Biochemist: Which surface of the target, bifunctional protein FolD, does this 85-residue minibinder cover?

Target: MTAELIDGKAIAQALRRRIAERVHALQERGVVPTLAVVLVGEDPASQVYVRNKVAACAEVGIRSRKYEFPADVTVERLLACIDALNGDAEVDGILVQLPLPPHIDETLVLERIAVAKDVDGFHAENVGRLVQGRECFWPCTPHGVMQLLAWEGIEPQGMDAVVVGRSNIVGKPMALMLLNAGATVTVAHSRTRELAAHTRRADLLVVAVGKPEFITAEMVKPGAVVIDVGINRLPDGRLVGDVAAEVREVASRITPVPGGVGPMTIAMLLENTLLAAQRRRGTAP

Starting binder: SIDFNKMSDEELEEFIREYMEDLMKEGSLSEEEVEEIEEAVKIVQKLLPDDNEFVFNLVLVNLIFGTTLGQILVAYRYSKFEEEQ

Predicted structure:
């Protein structure tokens, strides 16, 4: 074994236990943190994701309320639901499960969510605050990566960090968080010329492209820390990341798929919901 | 692509065991976690005797998010209770 595995499953469990303790403290003061989850349509994967999020809330004592709509719901009816949730004093966080049906503008819906209740961190205001290093909700996946690094004693300051992928939900916020932490950051993507030249310089390589085993050992600096954000389902039903198995022969530390970044994403949703409740109900941690 | 609904319960259990053993060899799961998942699968299969695709999807979501046996069962019961309303 050449690379040590970063056990995101164990770290996420520890974080959930700490979150449960903090939720219990709020409950003793009569505050029950509450997450509203909005689900549109009948996509089987979305249904399972929402059910798992609801179960995770219950485990730590966060109340959840599910709001289901048929796939043909009008944008007006969906926005009216969000407006009601924005104004509901008992609701601390609002999550709209993506994807939405094609007739609904996702940007319109996500930006309708009150900034103080935007626990996914997708509202443009939260993104702007992230750029400035101000208090905001961090998107859950890149937030989870930052937590993995912290738990493992890996300090990004001074590192050459390369982020492969430039999505609004992972790549861009990931790069900003690493920049704010003092890393020298390169963002690479599908339009990058000579991709391997960039990735081979990384002390810290974060891969979020959604392509099975896309990053090979030749693309990785010996001794690098490799964070595999990708979750890809192969035709045989198995899950693999964006990073090929042979990278374990070159890296010093690597997150597995499953059991790395994915578990942290749920923990960060719970954390953001708890923070939303604390901020809204007048309690500092 | 595999059609899990064409598998018997025993065939799905065997497929999952092989997958879990590979994950254990990679260091992604402990022996205790594999045993817990295998027990959860048997329980859920009894509750969903004709939907092994959904059973496998529950296992995948558990792997993605790192949830426990109890979370798999809660997710199933919550879904079933709402359908009966």
């Amino acid at each position: 074994m050449t690379a040590e595995l970063i056990d995101g499953k164990a770290i996420a469990q520890a974080l959930r236990r700490r979150i449960a303790e903090r939720v219990h403290a709020l409950q003793e003061r009569g505050v029950v943190p509450t997450l509203a989850v909005v689900l549109v349509g009948e996509d089987p994967a979305s249904q399972v994701y929402v059910r798992n999020k609801v179960a995770a809330c219950a485990e730590v004592g966060i109340r959840s309320r599910k709001y289901e709509f048929p796939a043909d719901v009008t944008v007006e009816r969906l926005l009216a639901c969000i407006d009601a949730l924005n104004g509901d004093a008992e609701v601390d966080g609002i999550l709209v499960q993506l994807p939405l049906p094609p007739h609904i503008d996702e940007t319109l819906v996500l930006e309708r969510i009150a900034v103080a209740k935007d626990v996914d961190g997708f509202h443009a205001e939260n993104v702007g605050r992230l750029v400035q290093g101000r208090e905001c909700f961090w998107p859950c996946t890149p937030h989870g990566v930052m937590q993995l690094l912290a738990w493992e004693g890996i300090e990004p300051q001074g590192m050459d960090a390369v982020v492969v992928g430039r999505s609004n939900i992972v790549g861009k916020p990931m790069a900003l968080m690493l920049l704010n932490a003092g890393a020298t950051v390169t963002v690479a993507h599908s339009r990058t010329r000579e991709l391997a030249a960039h990735t081979r310089r990384a002390d810290l390589l974060v891969v979020a492209v959604g392509k099975p085993e896309f990053i090979t050992a030749e693309m990785v600096k010996p001794g690098a820390v490799v964070i595999d954000v990708g979750i890809n389902r192969l035709p045989d039903g198995r899950l693999v990341g964006d990073v090929a198995a042979e990278v374990r022969e070159v890296a010093s530390r690597i997150t597995p798929v499953p059991g790395g970044v994915g578990p942290m994403t749920i923990a960060m949703l719970l954390e953001n919901t708890l923070l939303a409740a604390q901020r809204r109900r007048g309690t500092a941690p | 692509s595999i059609d899990f609904n064409k598998m018997s319960d025993e065939e799905l259990e065997e497929f999952i065991r092989e997958y879990m053993e590979d994950l254990m060899k990679e260091g992604s799961l402990s022996e205790e976690e594999v045993e817990e998942i295998e027990e959860a699968v048997k329980i859920v299969q009894k509750l969903l005797p004709d939907d092994n695709e959904f059973v496998f999807n529950l296992v995948l979501v558990n792997l993605i998010f790192g949830t426990t046996l109890g979370q798999i069962l809660v997710a199933y019961r919550y879904s079933k209770f709402e359908e009966e309303q």

Structural biologist: It covers helices, strands and loops where the target's hydrophobic Y49, I231, L239 and P258 lie among its basic K9, R51, R233 and R238. All structures and binding outcomes here are computed, not measured. Each round edits the reference, the best design so far.

Biochemist: Round one makes L58P and L63A in helix 3, and E82L and E83P in helix 4. L58 grazes target V48, L63 rests on target P258, E82 pairs with target K66, and E83 has no steady partner. Better or worse?

Structural biologist: Far worse; predicted binding drops, and no reliable pose emerges. Prolines may disrupt the helices, while the other edits remove contacting side chains.

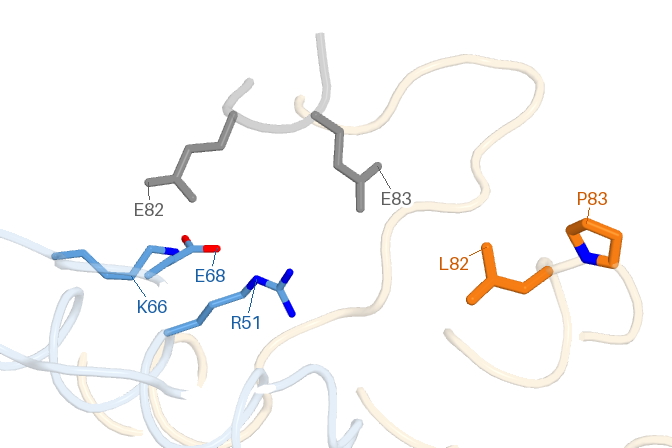
E82L and E83P overlaid on the earlier pose, with old side chains gray, new ones orange, and target R51, K66 and E68 blue. Only one of the repeated predictions is pictured each time, with dashes for its possible hydrogen bonds; the text follows the consensus of the predictions, so the two can differ.

Biochemist: Next are E26Q in helix 1 and S79E in helix 4. E26's backbone hydrogen-bonds to target R248, and S79 bonds to target R51. How does binding change?

Structural biologist: Predicted binding stays about as is, so neither is kept. Q26 retains the backbone bond. E79 forms salt bridges with target R51 and K66, perhaps offset by binder E82 losing its own.

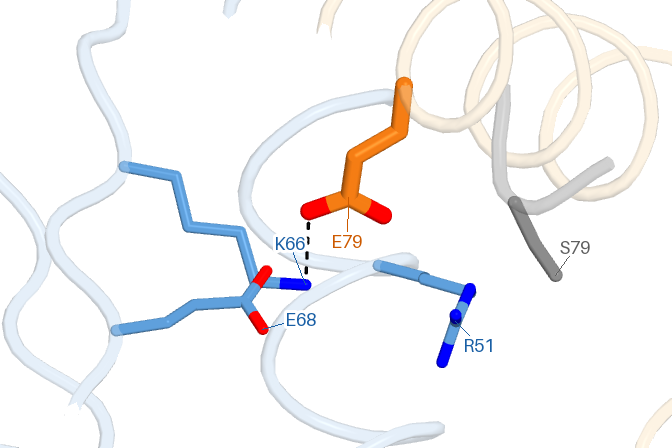
S79E near target R51, K66 and E68, with the old binder overlaid on the new pose.

Biochemist: E33 in helix 2 pairs with target K9, and V61 in helix 3 nestles against target V48, Y49 and N52. After E33V and V61H, does binding go down?

Structural biologist: Yes, predicted binding falls steeply, with no convincing placement. Valine cannot form the salt bridge, and polar histidine may fit poorly.

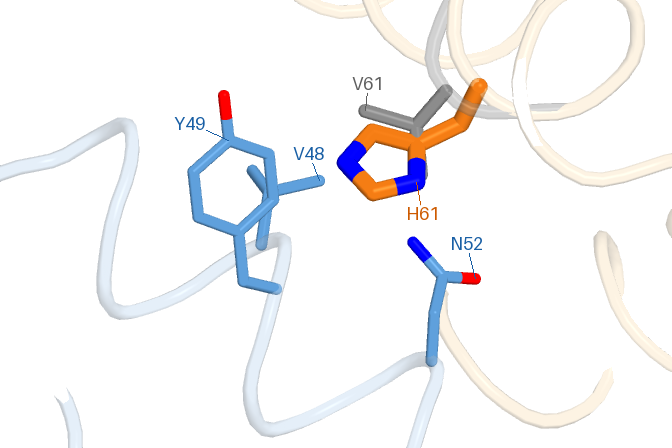
V61H beside target V48, Y49 and N52.

Biochemist: F15 in helix 1 brushes target D236, and loop residue T68 brushes target Q13. Do F15Y and T68S damage the interface?

Structural biologist: No, binding is predicted to benefit, and this becomes the reference. Y15 hydrogen-bonds to target D236's backbone, while S68 has no steady contact. The added hydroxyl is a plausible cause, though contacts shift elsewhere too.

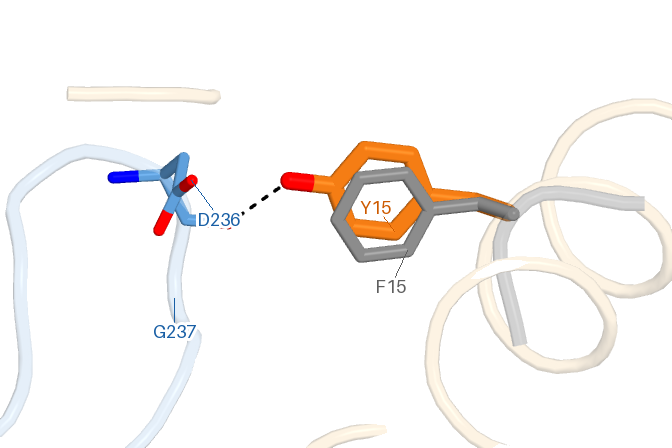
F15Y beside target D236 and G237.

Biochemist: Would you order E33S with E83F? E33 has its salt bridge to target K9, and E83 now skims target R51.

Structural biologist: No, predicted binding is worse. S33 hydrogen-bonds to target K9, and F83 finds no lasting partner. Losing the charge pair may explain it, and two hydrogen bonds elsewhere also disappear.

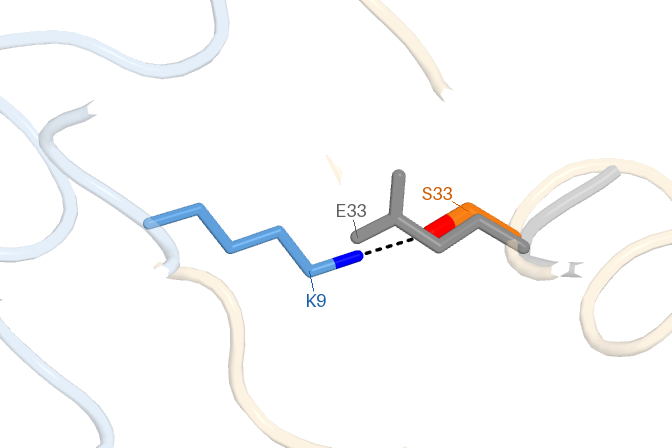
E33S beside target K9.

Biochemist: What do L23N, E26R, E53H and L58V do? In helix 1, L23 meets target P258 and E26 bonds to target R248. In helix 3, E53 pairs with target R233 and L58 grazes target V48.

Structural biologist: They severely erode predicted binding, leaving no trustworthy pose. Giving up both hydrophobic packing and a salt bridge could be responsible, but no single edit can be blamed.

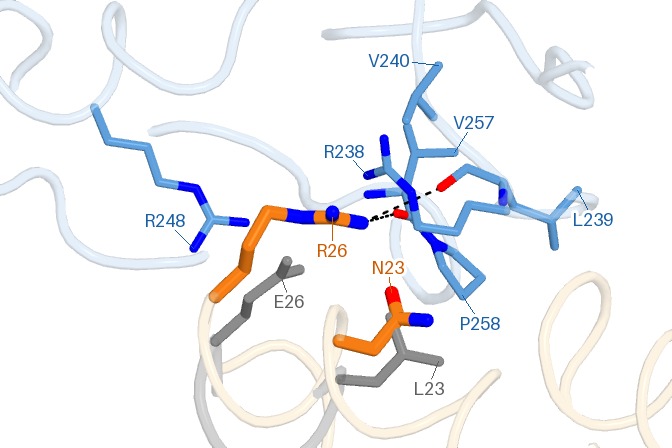
E26R and L23N near target R238, R248 and P258.

Biochemist: With E26Q and V61M, does binding fall? E26 holds target R248 through its backbone, and V61 contacts target V48, Y49 and N52.

Structural biologist: No, it stays level in the prediction, and the reference stands. Q26 keeps the bond, and M61 packs only against target V48, suggesting some tolerance for another hydrophobic side chain.

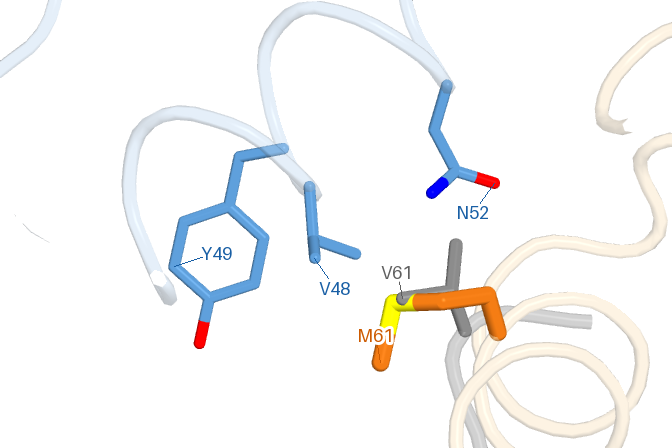
V61M beside target V48, Y49 and N52.

Biochemist: Do E33D and F54L harm the interface? E33 pairs with target K9, and F54 in helix 3 leans on target V48.

Structural biologist: Yes, binding is expected to suffer badly. D33 keeps the salt bridge, but L54 loses its contact, and binder I2 loses its backbone bond to target P235. The smaller side chains may shift how the binder sits.

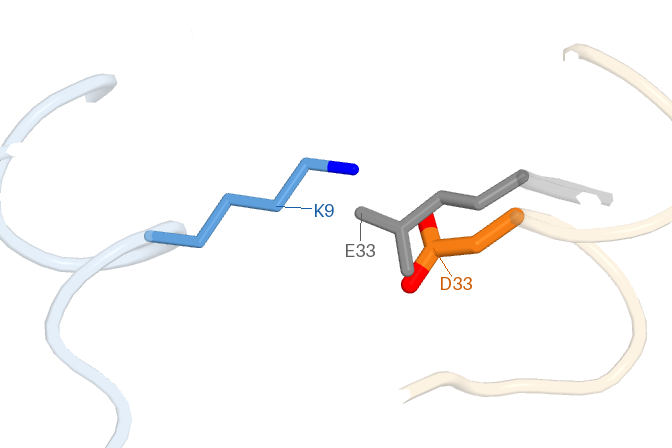
E33D beside target K9.

Biochemist: In the loops, F4 lightly touches target R233 and D236, and G27 grazes target L5. Is F4A with G27M better or worse?

Structural biologist: Far worse by prediction, without a dependable pose. Such faint contacts don't explain it; the binder's own fold may need the aromatic ring or glycine's flexibility.

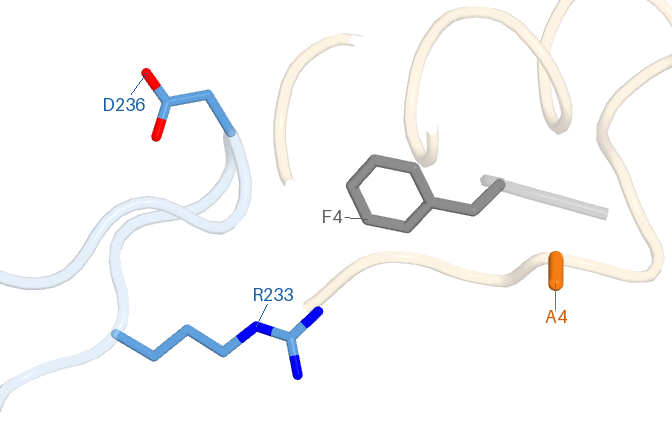
F4A overlaid on the earlier pose, near target R233 and D236.

Biochemist: I64 in helix 3 sits against target I231 and L239, and A75 in helix 4 brushes target R51. What is the effect of I64F and A75D?

Structural biologist: They sharply erode modelled binding. F64 keeps both partners, and D75 only skims target R51 and V54. The contacts give no clear cause, though the ring may be too bulky, or aspartate may destabilize the helix.

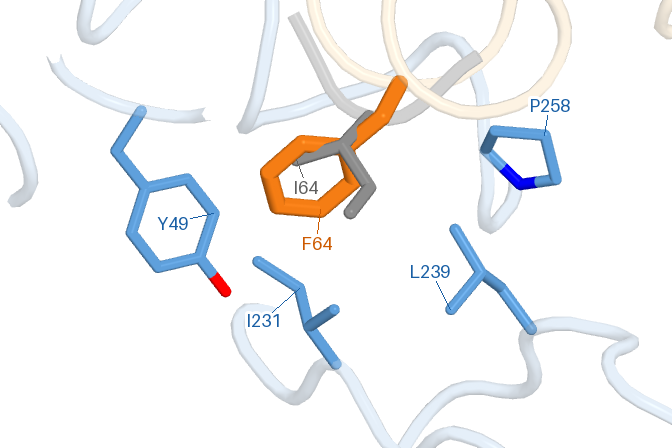
I64F among target Y49, I231, L239 and P258.

Biochemist: L63 covers target P258, and I64 covers target I231 and L239. Does binding decline with L63W and I64L?

Structural biologist: Yes, predicted binding declines greatly. W63 reaches target K9 as well as P258, but L64 loses target L239. This patch probably demands shape as well as hydrophobicity.

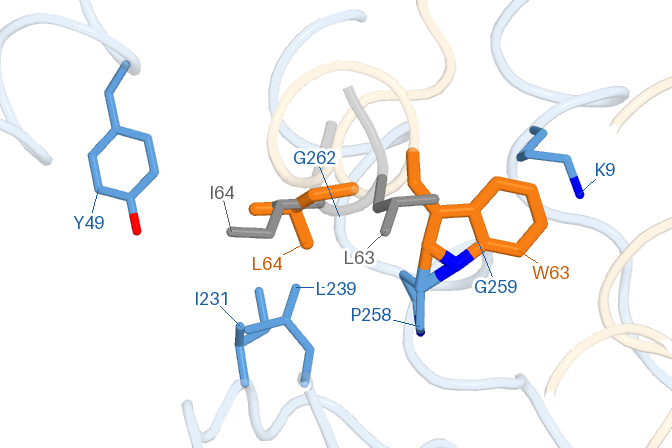
I64L and L63W near target K9, I231, L239 and P258.

Biochemist: F65 in helix 3 lies against target Y49, N52 and I266, and S79 hydrogen-bonds to target R51. Do F65Y and S79E hurt?

Structural biologist: No, predicted binding benefits, and both enter the reference. Y65 packs against target N52 and I266, while E79 bridges target R51 and K66. An acid suits that basic pair, but S79E with E26Q brings no gain in round two, so tyrosine or the changed background may matter.

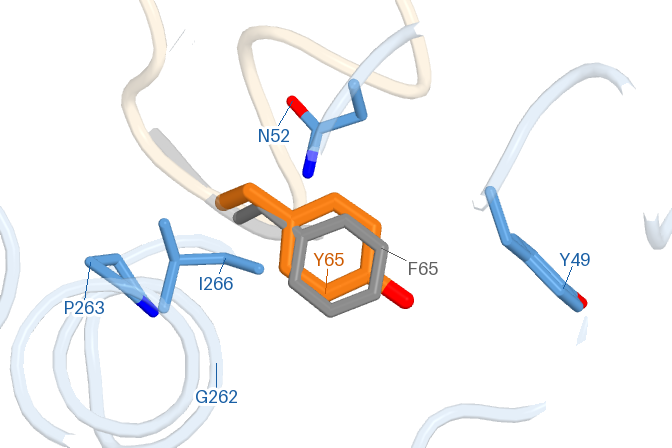
F65Y near target Y49, N52 and I266.

Biochemist: Is Y15F, Y19F, E33L and Y65F a variant worth ordering? Y15 and Y19 in helix 1 bond to the target backbone at D236 and L239, respectively. E33 pairs with target K9, and Y65 meets target N52 and I266.

Structural biologist: No, predicted binding is far worse, with no credible pose. Stripping three hydroxyls and a charge probably removes too many polar anchors at once.

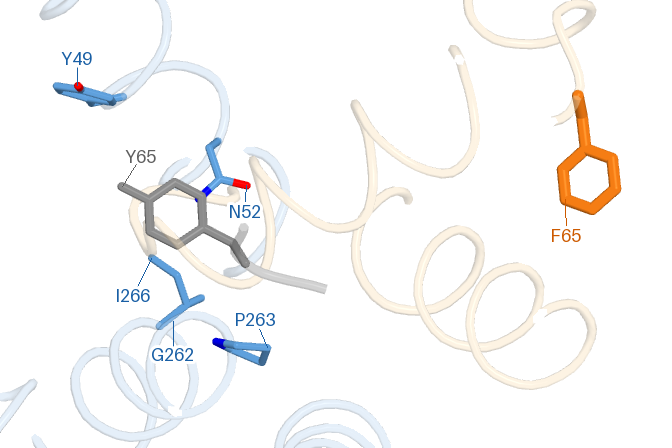
Y65F overlaid on the earlier pose, near target Y49, N52 and I266.

Biochemist: How do E18D, E26Q, S28I and F54M change binding? E18 in helix 1 grazes target R238, and E26 bonds to target R248. Loop residue S28 skims target L5, R248, P256 and P258, and F54 now brushes target R51.

Structural biologist: They boost predicted binding, and all four join the reference. I28 packs against target P256 and P258, D18 and Q26 behave as before, and M54 has no steady contact. Covering the nonpolar proline rings is a likely reason, though S28I is never tested alone.

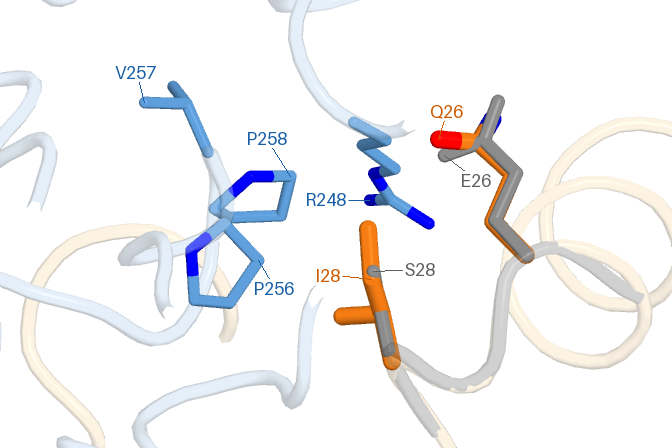
S28I and E26Q near target R248, P256 and P258.

Biochemist: D18 just reaches target R238, and Y76 in helix 4 rests on target R51. After D18I and Y76R, does binding go down?

Structural biologist: Yes, predicted binding plunges, and the placement becomes uncertain. Removing an acid and adding a positive charge near target arginines is plausibly unfavorable.

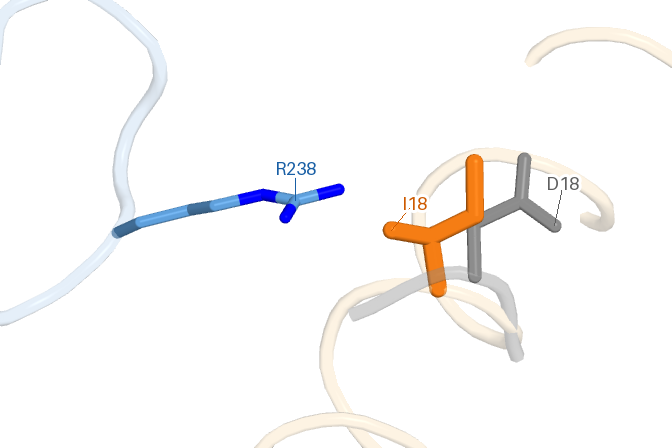
D18I overlaid on the earlier pose, beside target R238.

Biochemist: Which design comes out best?

Structural biologist: The one from round fourteen, carrying F15Y, E18D, E26Q, S28I, F54M, F65Y, T68S and S79E. It is predicted to bind far better than the start, with a confidently modelled interface.

Final binder: SIDFNKMSDEELEEYIRDYMEDLMKQGILSEEEVEEIEEAVKIVQKLLPDDNEMVFNLVLVNLIYGTSLGQILVAYRYEKFEEEQ

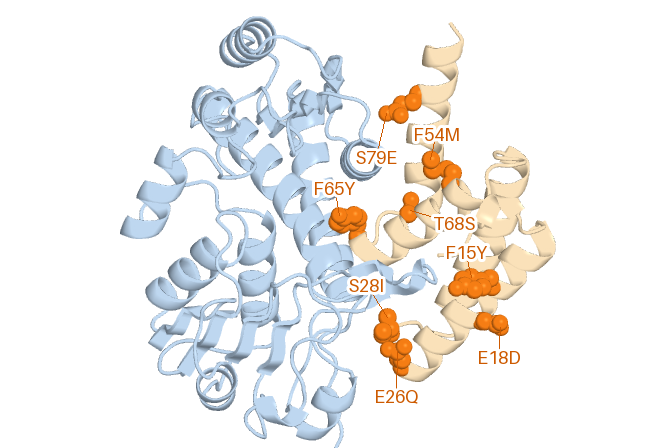
The final complex, with the target pale blue, the binder pale orange, and side chains that differ from the start as orange spheres.

Biochemist: So what does this target want from a binder?

Structural biologist: The predictions favor a closely fitting hydrophobic center: binder L23, I28 and L63 on target P258, binder L60 and I64 on target L239, and binder Y65 against target Y49, N52 and I266.

Around it, they favor acids facing basic residues: binder D22, E33 and E53 opposite target R238, K9 and R233, respectively, and binder E79 by target R51 and K66. Tyrosines at binder positions 15 and 19 supply hydrogen bonds to the target backbone.

They disfavor prolines within helices, reshaping binder L63 or I64, replacing binder E33, removing those tyrosine hydroxyls, and adding positive charge near target R51. Since every round combines edits, each preference remains an inference.